The target is a bacterial PqqD family protein, or possibly one domain of it: MKFKSSFELRDVCGEHVLLATGIENINFSSLINLNETAADIYKNFVEKEFELSDVVDFVEKNYEGADHAKIVEDITALFEKFRESGVVES

The starting binder is an antibody Fv: VH: EVQLVQSGPEVKKPGASIKVSCRASGYTSTSIAITWVRQAPGQGLEWMGWINPNSGNTNSAQKFQGRVTMTTDTSTSTAYMEVRSLRSDDTAVYYCARYVLDEEKNELKLYWGQGTLVTVSS VL: DIVMTQSPLSLPVTLGQPASISCRSSRGFPYGDDFNVVNWFQQRPGQSPRRLIHNAKYRDSGVPDRFSGSGSRTDFTLKISRVEAEDVGVYYCMQNEFGIFTFGQGTKVEIK

A model of the two together, with the target as the first chain:
């Protein structure tokens, strides 16, 4: 899977916002607020082709304090929301 | 300055529908999702849903699915929220809210409409 | 679904004294301690809500510095260092996740 190139992550005064962008979107923006972890995931995987397992591995390597099953549950829920919001290519 | 102006108060009977409008004025170049929130008298704030004016995509709270329709008219910079099959517990002030990104100041501001009181009584 | 639980629900305060309001989220990401999309709102009597704090700890432009926010993971606090008469109203915490606003129940601040 791959993040769509029609979005840009902006850091605005402590808010991580994912904006619809591109020349055709100059007058329009869709804004999605991301938490710190979701923003880190987006930053690491934007412009890459990846599987959900790659995201799980990234989180396990870079974050402490939860087991594999909890990480899988949280990342699955996050990517369901990304798909519903049109942020991920199908 | 950005201003969100909502339609005026209304009194409805149970079973009717209500369509609340929210028109953006002043600074309207940013087209970000419009969110609807309601507040029953003496109660807290309750999220109803949002609409993306670019795609027409919506998301609404489970309790409102099937009864709420959100639309936009980009030519008038107006969002609409309709509640069908009104009940007395739909009596509330209905707010629209919208983020506006000020790129020059690097600020994300959240603007609210003035609220629309909808009273549902027999 | 996320639930935001505020405490106390009613807060009588003395002018010039500090006030503190707690908010707990039923869910946070287990690995980003920081944060996140937790906001604090003030609603004065008869007015629309106004955002005071975004991302747990950052004051919005034009908000007096007597308001401060703190917290992480699931536990968040709004503090008013010295309460003024204009601070009367209801305060809400809110978590914004993909445009879904989840509000706490509100804390009514009154001058006693």
């Amino acid at each position: 899977m791959k993040f769509k190139s029609s979005f840009e992550l902006r850091d605005v005064c402590g808010e991580h916002v994912l904006l619809a962008t591109g020349i055709e979107n100059i007058n329009f923006s869709s804004l999605i607020n991301l938490n710190e972890t979701a923003a880190d995931i987006y930053k690491n995987f934007v412009e890459k082709e990846f599987e959900l397992s790659d995201v799980v591995d990234f989180v396990e390597k870079n974050y402490e304090g939860a087991d594999h099953a909890k990480i899988v549950e949280d990342i699955t829920a996050l990517f369901e929301k990304f798909r519903e919001s049109g942020v991920v290519e199908s | 300055e950005v201003q969100l102006v909502q339609s005026g108060p209304e009194v409805k009977k149970p079973g009717a529908s209500i369509k609340v409008s929210c028109r953006a004025s002043g600074y309207t170049s940013t087209s970000i999702a419009i969110t609807w929130v309601r507040q029953a008298p003496g109660q807290g704030l309750e999220w109803m849903g949002w609409i993306n004016p670019n795609s027409g995509n919506t998301n609404s709270a489970q309790k409102f699915q099937g009864r709420v329709t959100m639309t936009t008219d980009t030519s008038t910079s107006t969002a609409y929220m309709e509640v069908r099959s009104l009940r007395s517990d739909d009596t509330a002030v209905y707010y629209c809210a919208r983020y506006v990104l000020d790129e020059e100041k690097n600020e994300l501001k959240l603007y609210w409409g003035q609220g629309t009181l909808v009273t549902v009584s027999s | 679904d996320i639930v935001m639980t505020q405490s106390p629900l009613s807060l009588p305060v003395t002018l010039g004294q500090p006030a503190s309001i707690s908010c707990r989220s039923s869910r946070g990401f287990p690995y980003g301690d920081d944060f996140n999309v937790v906001n604090w709102f003030q609603q004065r009597p008869g007015q629309s809500p106004r955002r005071l704090i975004h991302n747990a700890k950052y004051r919005d432009s034009g908000v007096p510095d007597r308001f401060s926010g703190s917290g992480s993971r699931t536990d968040f606090t709004l503090k008013i260092s010295r309460v003024e008469a204009e601070d009367v109203g209801v305060y809400y915490c809110m978590q914004n996740e993909f445009g879904i606003f989840t509000f706490g129940q509100g804390t009514k601040v009154e001058i006693k």

The site takes in a hairpin around target residues R10 to V17, a loop and strand running from N25 to N35, and helical surface that includes T37, D74, L78 and F82. Binder residues are marked VH or VL and numbered sequentially along each chain; unmarked residues belong to the target. All structures and changes in binding here come from computation, and none has been measured. Each variant is built on the incumbent, the best design so far, and compared with it.

## VL F35Y

How should VL F35Y rank against the starting design? Level with it, in predicted binding. The phenylalanine in CDR-L1 rests against E36, whereas tyrosine only grazes H16, N35 and E36. Nearby contacts shuffle, and VL N96 loses its hydrogen bond to N33. The added hydroxyl seems to find no useful partner.

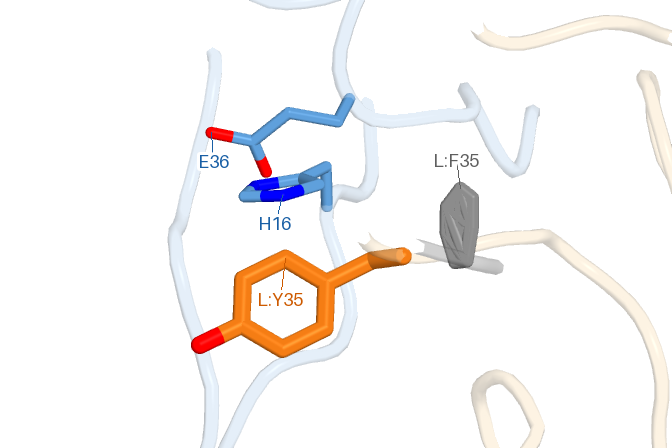
VL F35Y near H16 and E36, with the old side chain in gray, the new one in orange and target residues in blue. In every panel, a dashed line is a polar contact in that particular model; some don't hold up in repeat predictions, and the text doesn't count them.

## VL F35I

Suppose VL F35I is present instead. Is this a poorer binder? No, it is predicted to be about as good. Isoleucine hardly reaches E36, and contacts elsewhere are traded: VL P30 meets T37, while the salt bridge from VH E103 to R10 drops out. With both replacements tolerated, the ring's contact with E36 appears to be worth little in this pose.

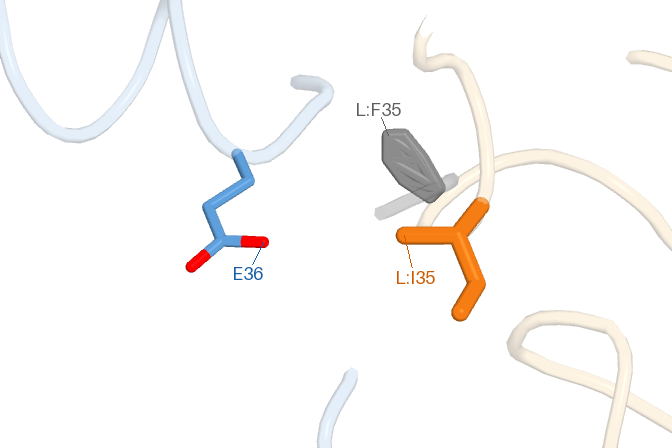
VL F35I beside E36.

## VL F98K

Would VL F98K bind better or worse than the incumbent? Far worse, by prediction. This CDR-L3 phenylalanine nestles among I32, L34, L78, K81 and F82, a largely hydrophobic patch. With lysine, the complex cannot be modelled reliably. A likely reason is that the patch loses a broad nonpolar partner and is offered a charge that is costly to bury.

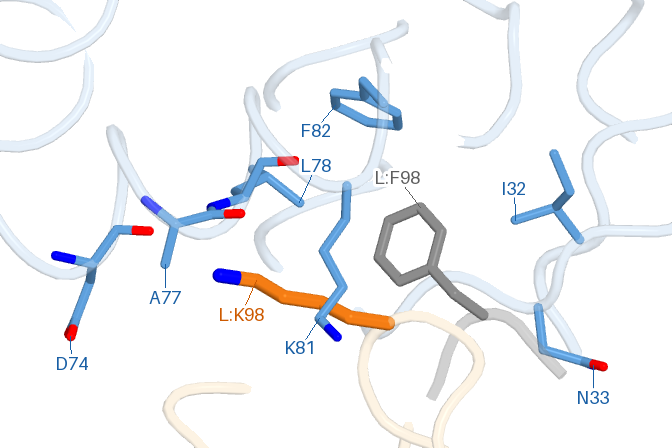
VL F98K overlaid on the earlier design's pose, near I32, N33, L78, K81 and F82.

## VH N54S

Where does VH N54S stand against the incumbent? Predicted binding is level. Asparagine in CDR-H2 lies against F28, and the shorter serine just brushes N27. Meanwhile VH W50 picks up S30 and VH N52 picks up S29, so its neighbours may make up for the lost contact.

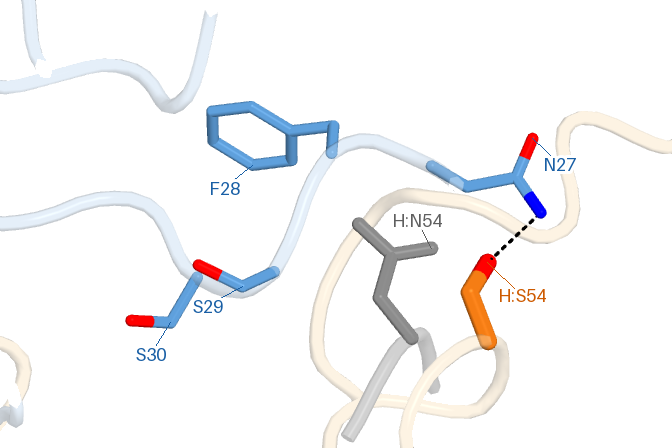
VH N54S beside the loop from N27 to S30.

## VL N96D

Does VL N96D weaken the binder? No, it improves predicted binding and becomes the incumbent. Aspartate keeps the hydrogen bond that this CDR-L3 asparagine makes to N33, and VH Y99 now bonds to N33 too. CDR-L1 gives up some packing on V59, Y63 and E36. A carboxylate is a strong acceptor of nearly the same shape as the amide, and it may hold N33 where both chains can engage it.

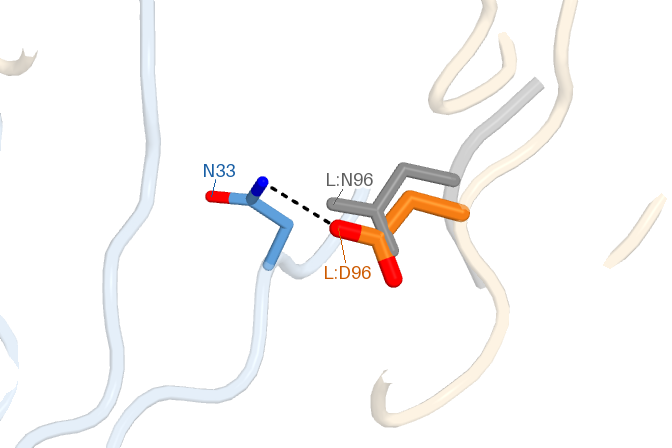
VL N96D with N33.

## VL G99E

If VL G99E is up for ordering, should we expect better or worse binding? Neither; the prediction is about the same, so the incumbent stays. Glycine in CDR-L3 scarcely meets S29, while glutamate hydrogen-bonds to it and leans on S29 and L31. The new contacts may only repay the cost of stripping water from a charged group.

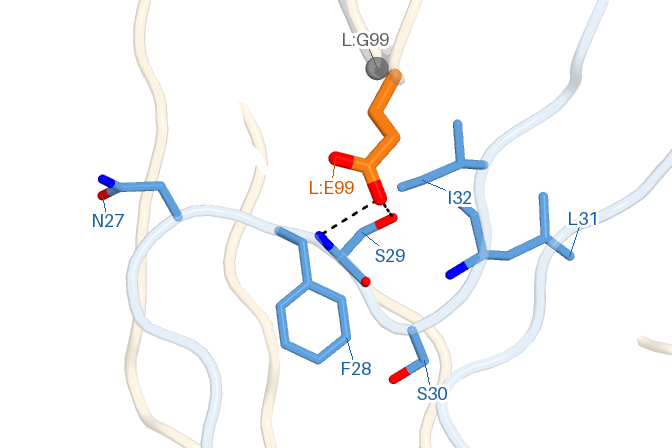
VL G99E beside S29, L31 and their neighbours.

## VH L101P

How does VH L101P rank against the incumbent? Far below it in predicted binding. The CDR-H3 leucine covers V12 on the hairpin, and the proline variant has no dependable bound structure. Proline shortens the hydrophobic reach, removes a backbone NH and restricts the loop's shape, any of which could be responsible.

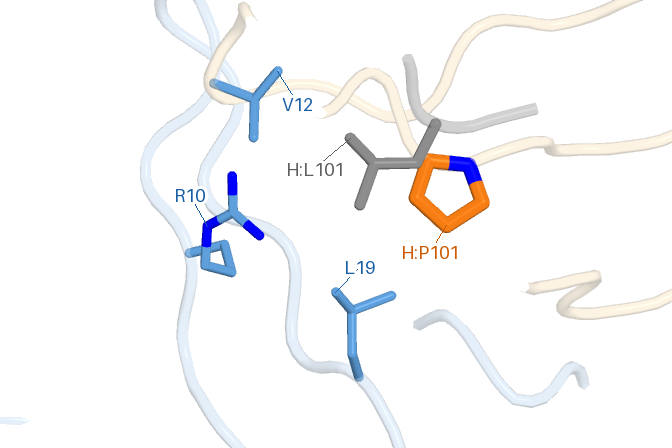
VH L101P overlaid on the earlier design's pose, near R10, V12 and L19.

## VH E103M

Suppose VH E103M is introduced. Does binding suffer? Yes, the predicted loss is large. The CDR-H3 glutamate forms a salt bridge with R10, and with methionine no convincing complex emerges. A neutral side chain cannot balance the arginine's charge. Still, VL F35I loses this bridge without penalty, so the glutamate may also matter to the loop in other ways.

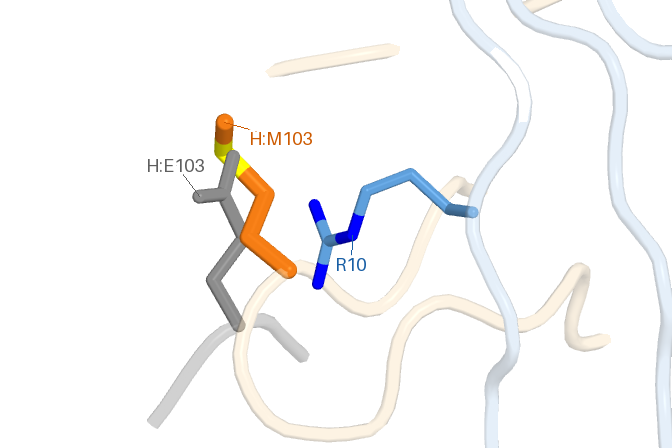
VH E103M overlaid on the earlier design's pose, next to R10.

## VH N57L and VL G32T

Is a variant carrying VH N57L and VL G32T a stronger or weaker candidate than the incumbent? Weaker; predicted binding drops. In CDR-H2, leucine exchanges a hydrogen bond to N27 for packing on N27 and F28. In CDR-L1, threonine settles against Y63, which glycine only skims along with T37. The loop gains contacts with N35, T37 and K70 but loses A66. The lost hydrogen bond or a less flexible CDR-L1 could be the cost, but the two cannot be separated.

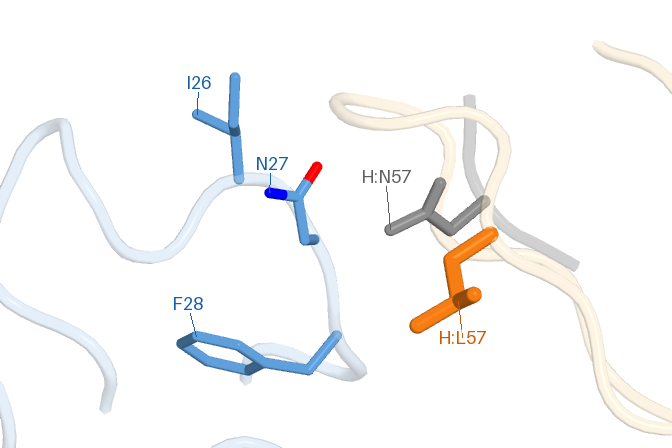
VH N57L beside I26, N27 and F28.

## VH N59D and VL V37P

What rank does VH N59D with VL V37P earn? It is predicted to fall far below the incumbent, with no trustworthy placement on the target. VH N59 in CDR-H2 has no consistent target contact, whereas VL V37 in CDR-L1 lies along N33, L34 and N35. Proline could distort that central contact, though an effect of the new negative charge cannot be excluded.

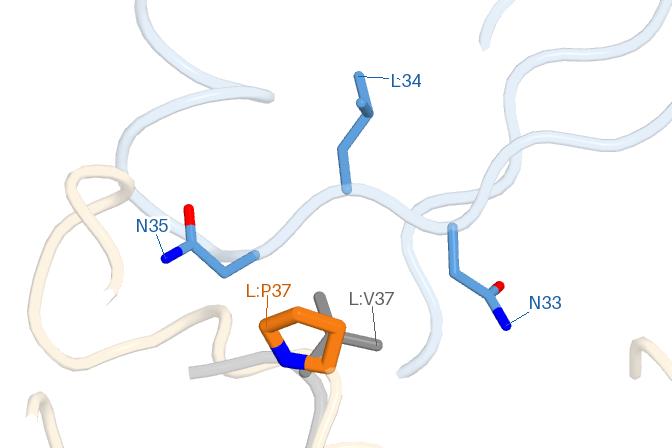
VL V37P overlaid on the earlier design's pose, along N33, L34 and N35.

## VL G32D and VL F98L

With VL G32D and VL F98L present, is this a poorer binder? Yes, much poorer by prediction, and its binding mode is unresolved. The glycine sits lightly by T37 and Y63, while the phenylalanine contacts I32, L78, K81 and F82. Leucine stays nonpolar but may underfill the patch, which would agree with VL F98K in favoring the ring. Aspartate could equally upset CDR-L1, so neither mutation takes the blame alone.

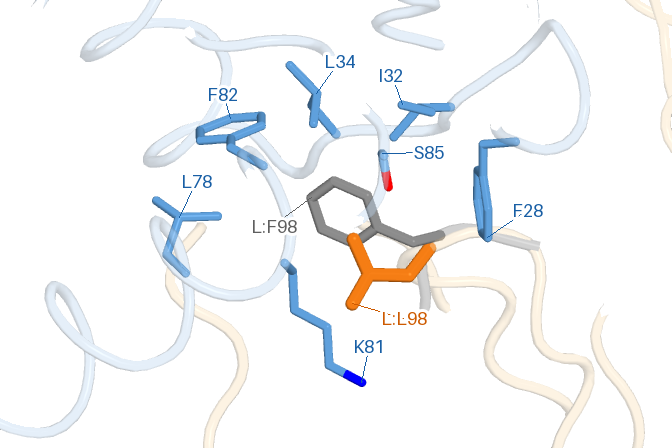
VL F98L overlaid on the earlier design's pose, among I32, L34, L78, K81 and F82.

## VH W50I and VH Y99T

Would an order for VH W50I with VH Y99T bring a better or worse binder? A far worse one is predicted, without a credible bound pose. The CDR-H2 tryptophan rests on F28, and the CDR-H3 tyrosine covers L31 while hydrogen-bonding to N33. Both replacements are much smaller and probably cannot span those distances. Their separate shares of the loss are unknown.

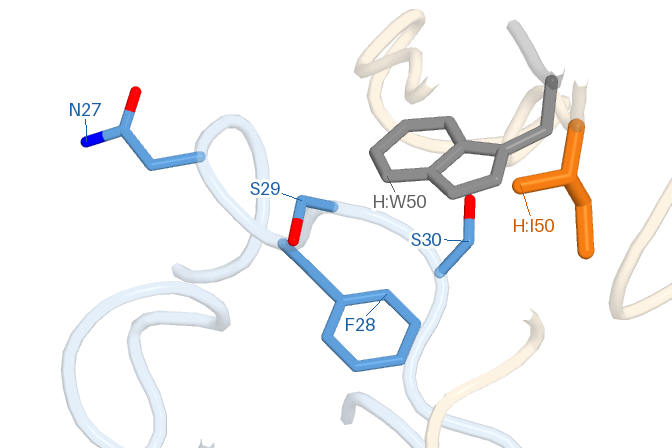
VH W50I near N27, F28, S29 and S30.

## VL N36Y

How should VL N36Y be ranked against the incumbent? Above it: predicted binding improves, and the mutation is carried forward with VL N96D. Both asparagine and tyrosine make only glancing contact with N35, so the contacts do not explain the gain. The ring might help shape CDR-L1, but that is conjecture.

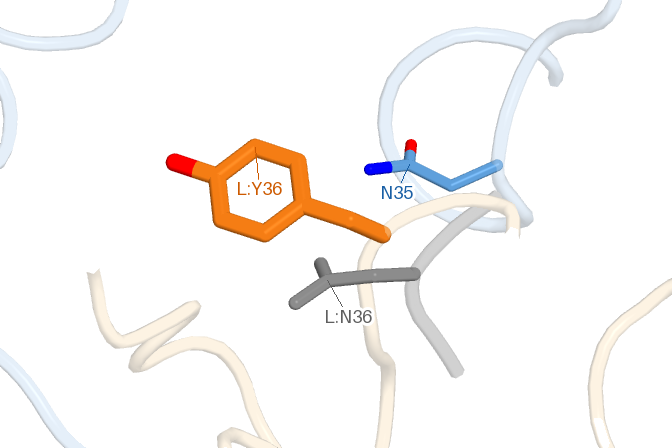
VL N36Y beside N35.

## VL D96I

Suppose VL D96I is added. Does the binder get poorer? Yes, it is predicted to bind worse. Isoleucine sits against N33 but cannot hydrogen-bond to it, and the bond from VH Y99 to N33 disappears as well. The target's amide apparently needs polar partners, and nonpolar contact is an inadequate substitute.

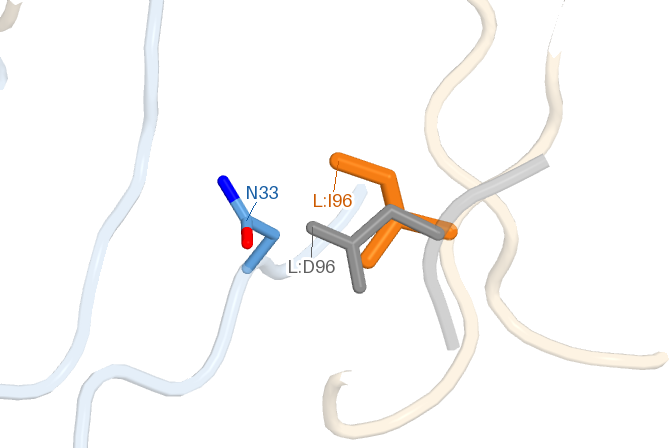
VL D96I with N33.

## VH L108I

Is VH L108I a better or worse choice than the incumbent? Neither, as predicted binding is about the same. Leucine in CDR-H3 contacts E15 and L31. Isoleucine keeps E15 and swaps L31 for V12 and V17, while VH N106 lets go of V12. This spot seems to accept either branching pattern in a hydrophobic side chain of this size.

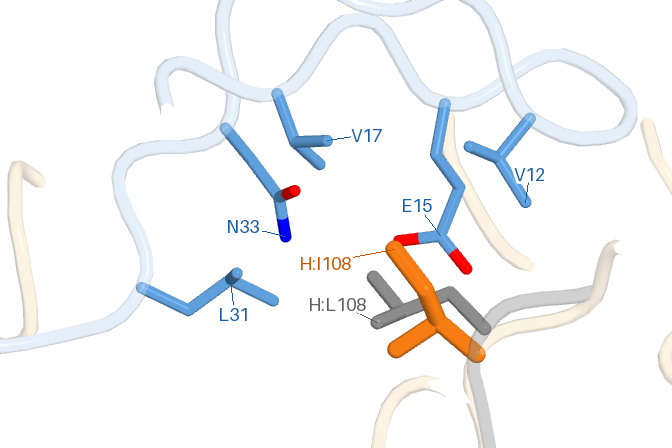
VH L108I among V12, E15, V17, L31 and N33.

## VH N57I and VL F29R

Where does VH N57I with VL F29R rank? Above the incumbent in predicted binding, so both mutations are kept. VH N57 contacts I26 and hydrogen-bonds to its backbone and to N27; isoleucine only brushes those residues. VL F29 in CDR-L1 by now has no stable target contact, and arginine comes just within reach of D74.

Replacing an idle hydrophobic ring with a positive charge near an aspartate could help, but these faint contacts do not establish the cause or which mutation supplies it. The result does suggest that the hydrogen bonds from VH N57 are dispensable, making them a less likely explanation for the earlier drop with VH N57L and VL G32T.

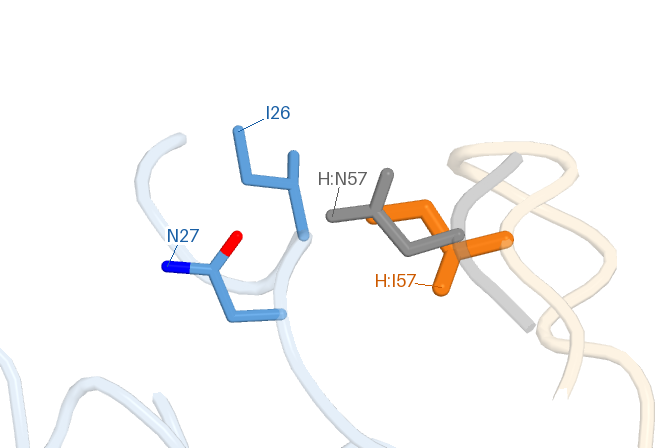
VH N57I beside I26 and N27.

## VL D96E

If VL D96E is present, does binding weaken? Yes, and by a wide predicted margin. Glutamate keeps the charge but loses the hydrogen bond, hardly meeting N33. In the same loop, VL E97 leaves K81 and VL F98 shifts from L34 toward S85. A new salt bridge from VL R29 to D74 does not compensate. One extra methylene seems to misplace the carboxylate: across asparagine, aspartate, isoleucine and glutamate, the short polar side chains fare best.

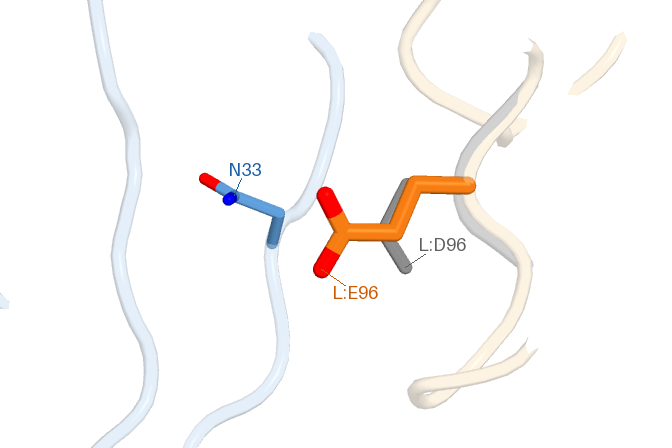
VL D96E with N33.

## VH N106Y and VL F35G

Would VH N106Y with VL F35G bind better or worse than the incumbent? The prediction is far worse. In CDR-H3, tyrosine only skims V12 and C13, where asparagine sits firmly on V12. VL F35, which starts out against E36, is by now lodged among T37, A38, I41, D74, I75 and L78. Glycine gives all of that up and merely grazes N35. The hydrogen bonds from VH Y99 to N33 and from the VL D34 backbone to N35 also go, although VL R29 pairs with D74.

Emptying the groove between the helices is a plausible cause, though it is not isolated from VH N106Y. The earlier tolerance at VL 35 applies to a different pose, and to replacements that keep a bulky side chain.

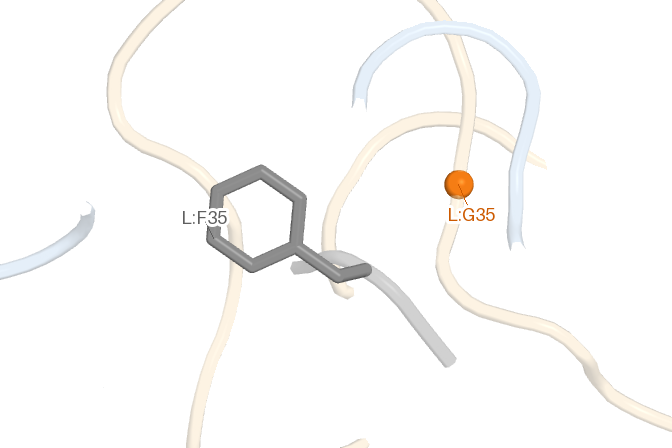
VL F35G, with the old binder overlaid on the new pose and no target residue close enough to be drawn.

## The resulting design

The best design carries VH N57I, VL F29R, VL N36Y and VL N96D. It is predicted to bind far better than the start, with a confidently modelled interface.

Its sequence is: VH: EVQLVQSGPEVKKPGASIKVSCRASGYTSTSIAITWVRQAPGQGLEWMGWINPNSGITNSAQKFQGRVTMTTDTSTSTAYMEVRSLRSDDTAVYYCARYVLDEEKNELKLYWGQGTLVTVSS VL: DIVMTQSPLSLPVTLGQPASISCRSSRGRPYGDDFYVVNWFQQRPGQSPRRLIHNAKYRDSGVPDRFSGSGSRTDFTLKISRVEAEDVGVYYCMQDEFGIFTFGQGTKVEIK

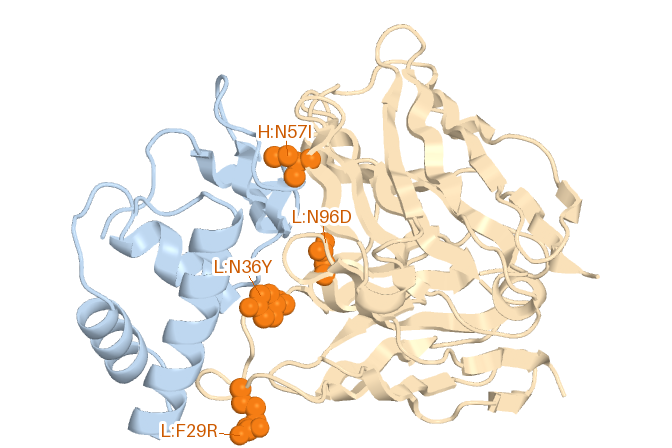
The whole final complex, with the target in pale blue, the binder in pale orange and side chains that differ from the start as orange spheres.

## What this target wants

The predictions favor an aromatic ring at VL 98 against I32, L34, K81 and F82, and a large hydrophobic residue at VL 35 once it occupies the neighbouring groove, though the evidence for the latter comes from a paired mutation. At N33 they favor a short hydrogen-bond acceptor at VL 96, best of all aspartate, supported by VH Y99.

On the hairpin, the preferred arrangement is leucine at VH 101 over V12, glutamate at VH 103 facing R10, and leucine or isoleucine at VH 108. VH W50 and VL V37 look worth preserving, although each is tested only alongside another mutation. Tyrosine at VL 36 and the pairing of VH I57 with VL R29 are favored for reasons the contacts leave open, while VH 54 and VL 99 allow some freedom.

The models argue against a charge in the hydrophobic patch, a longer or nonpolar partner for N33, proline at loop contacts, and shrinking the buried aromatics. Additional contacts alone do not ensure better predicted binding.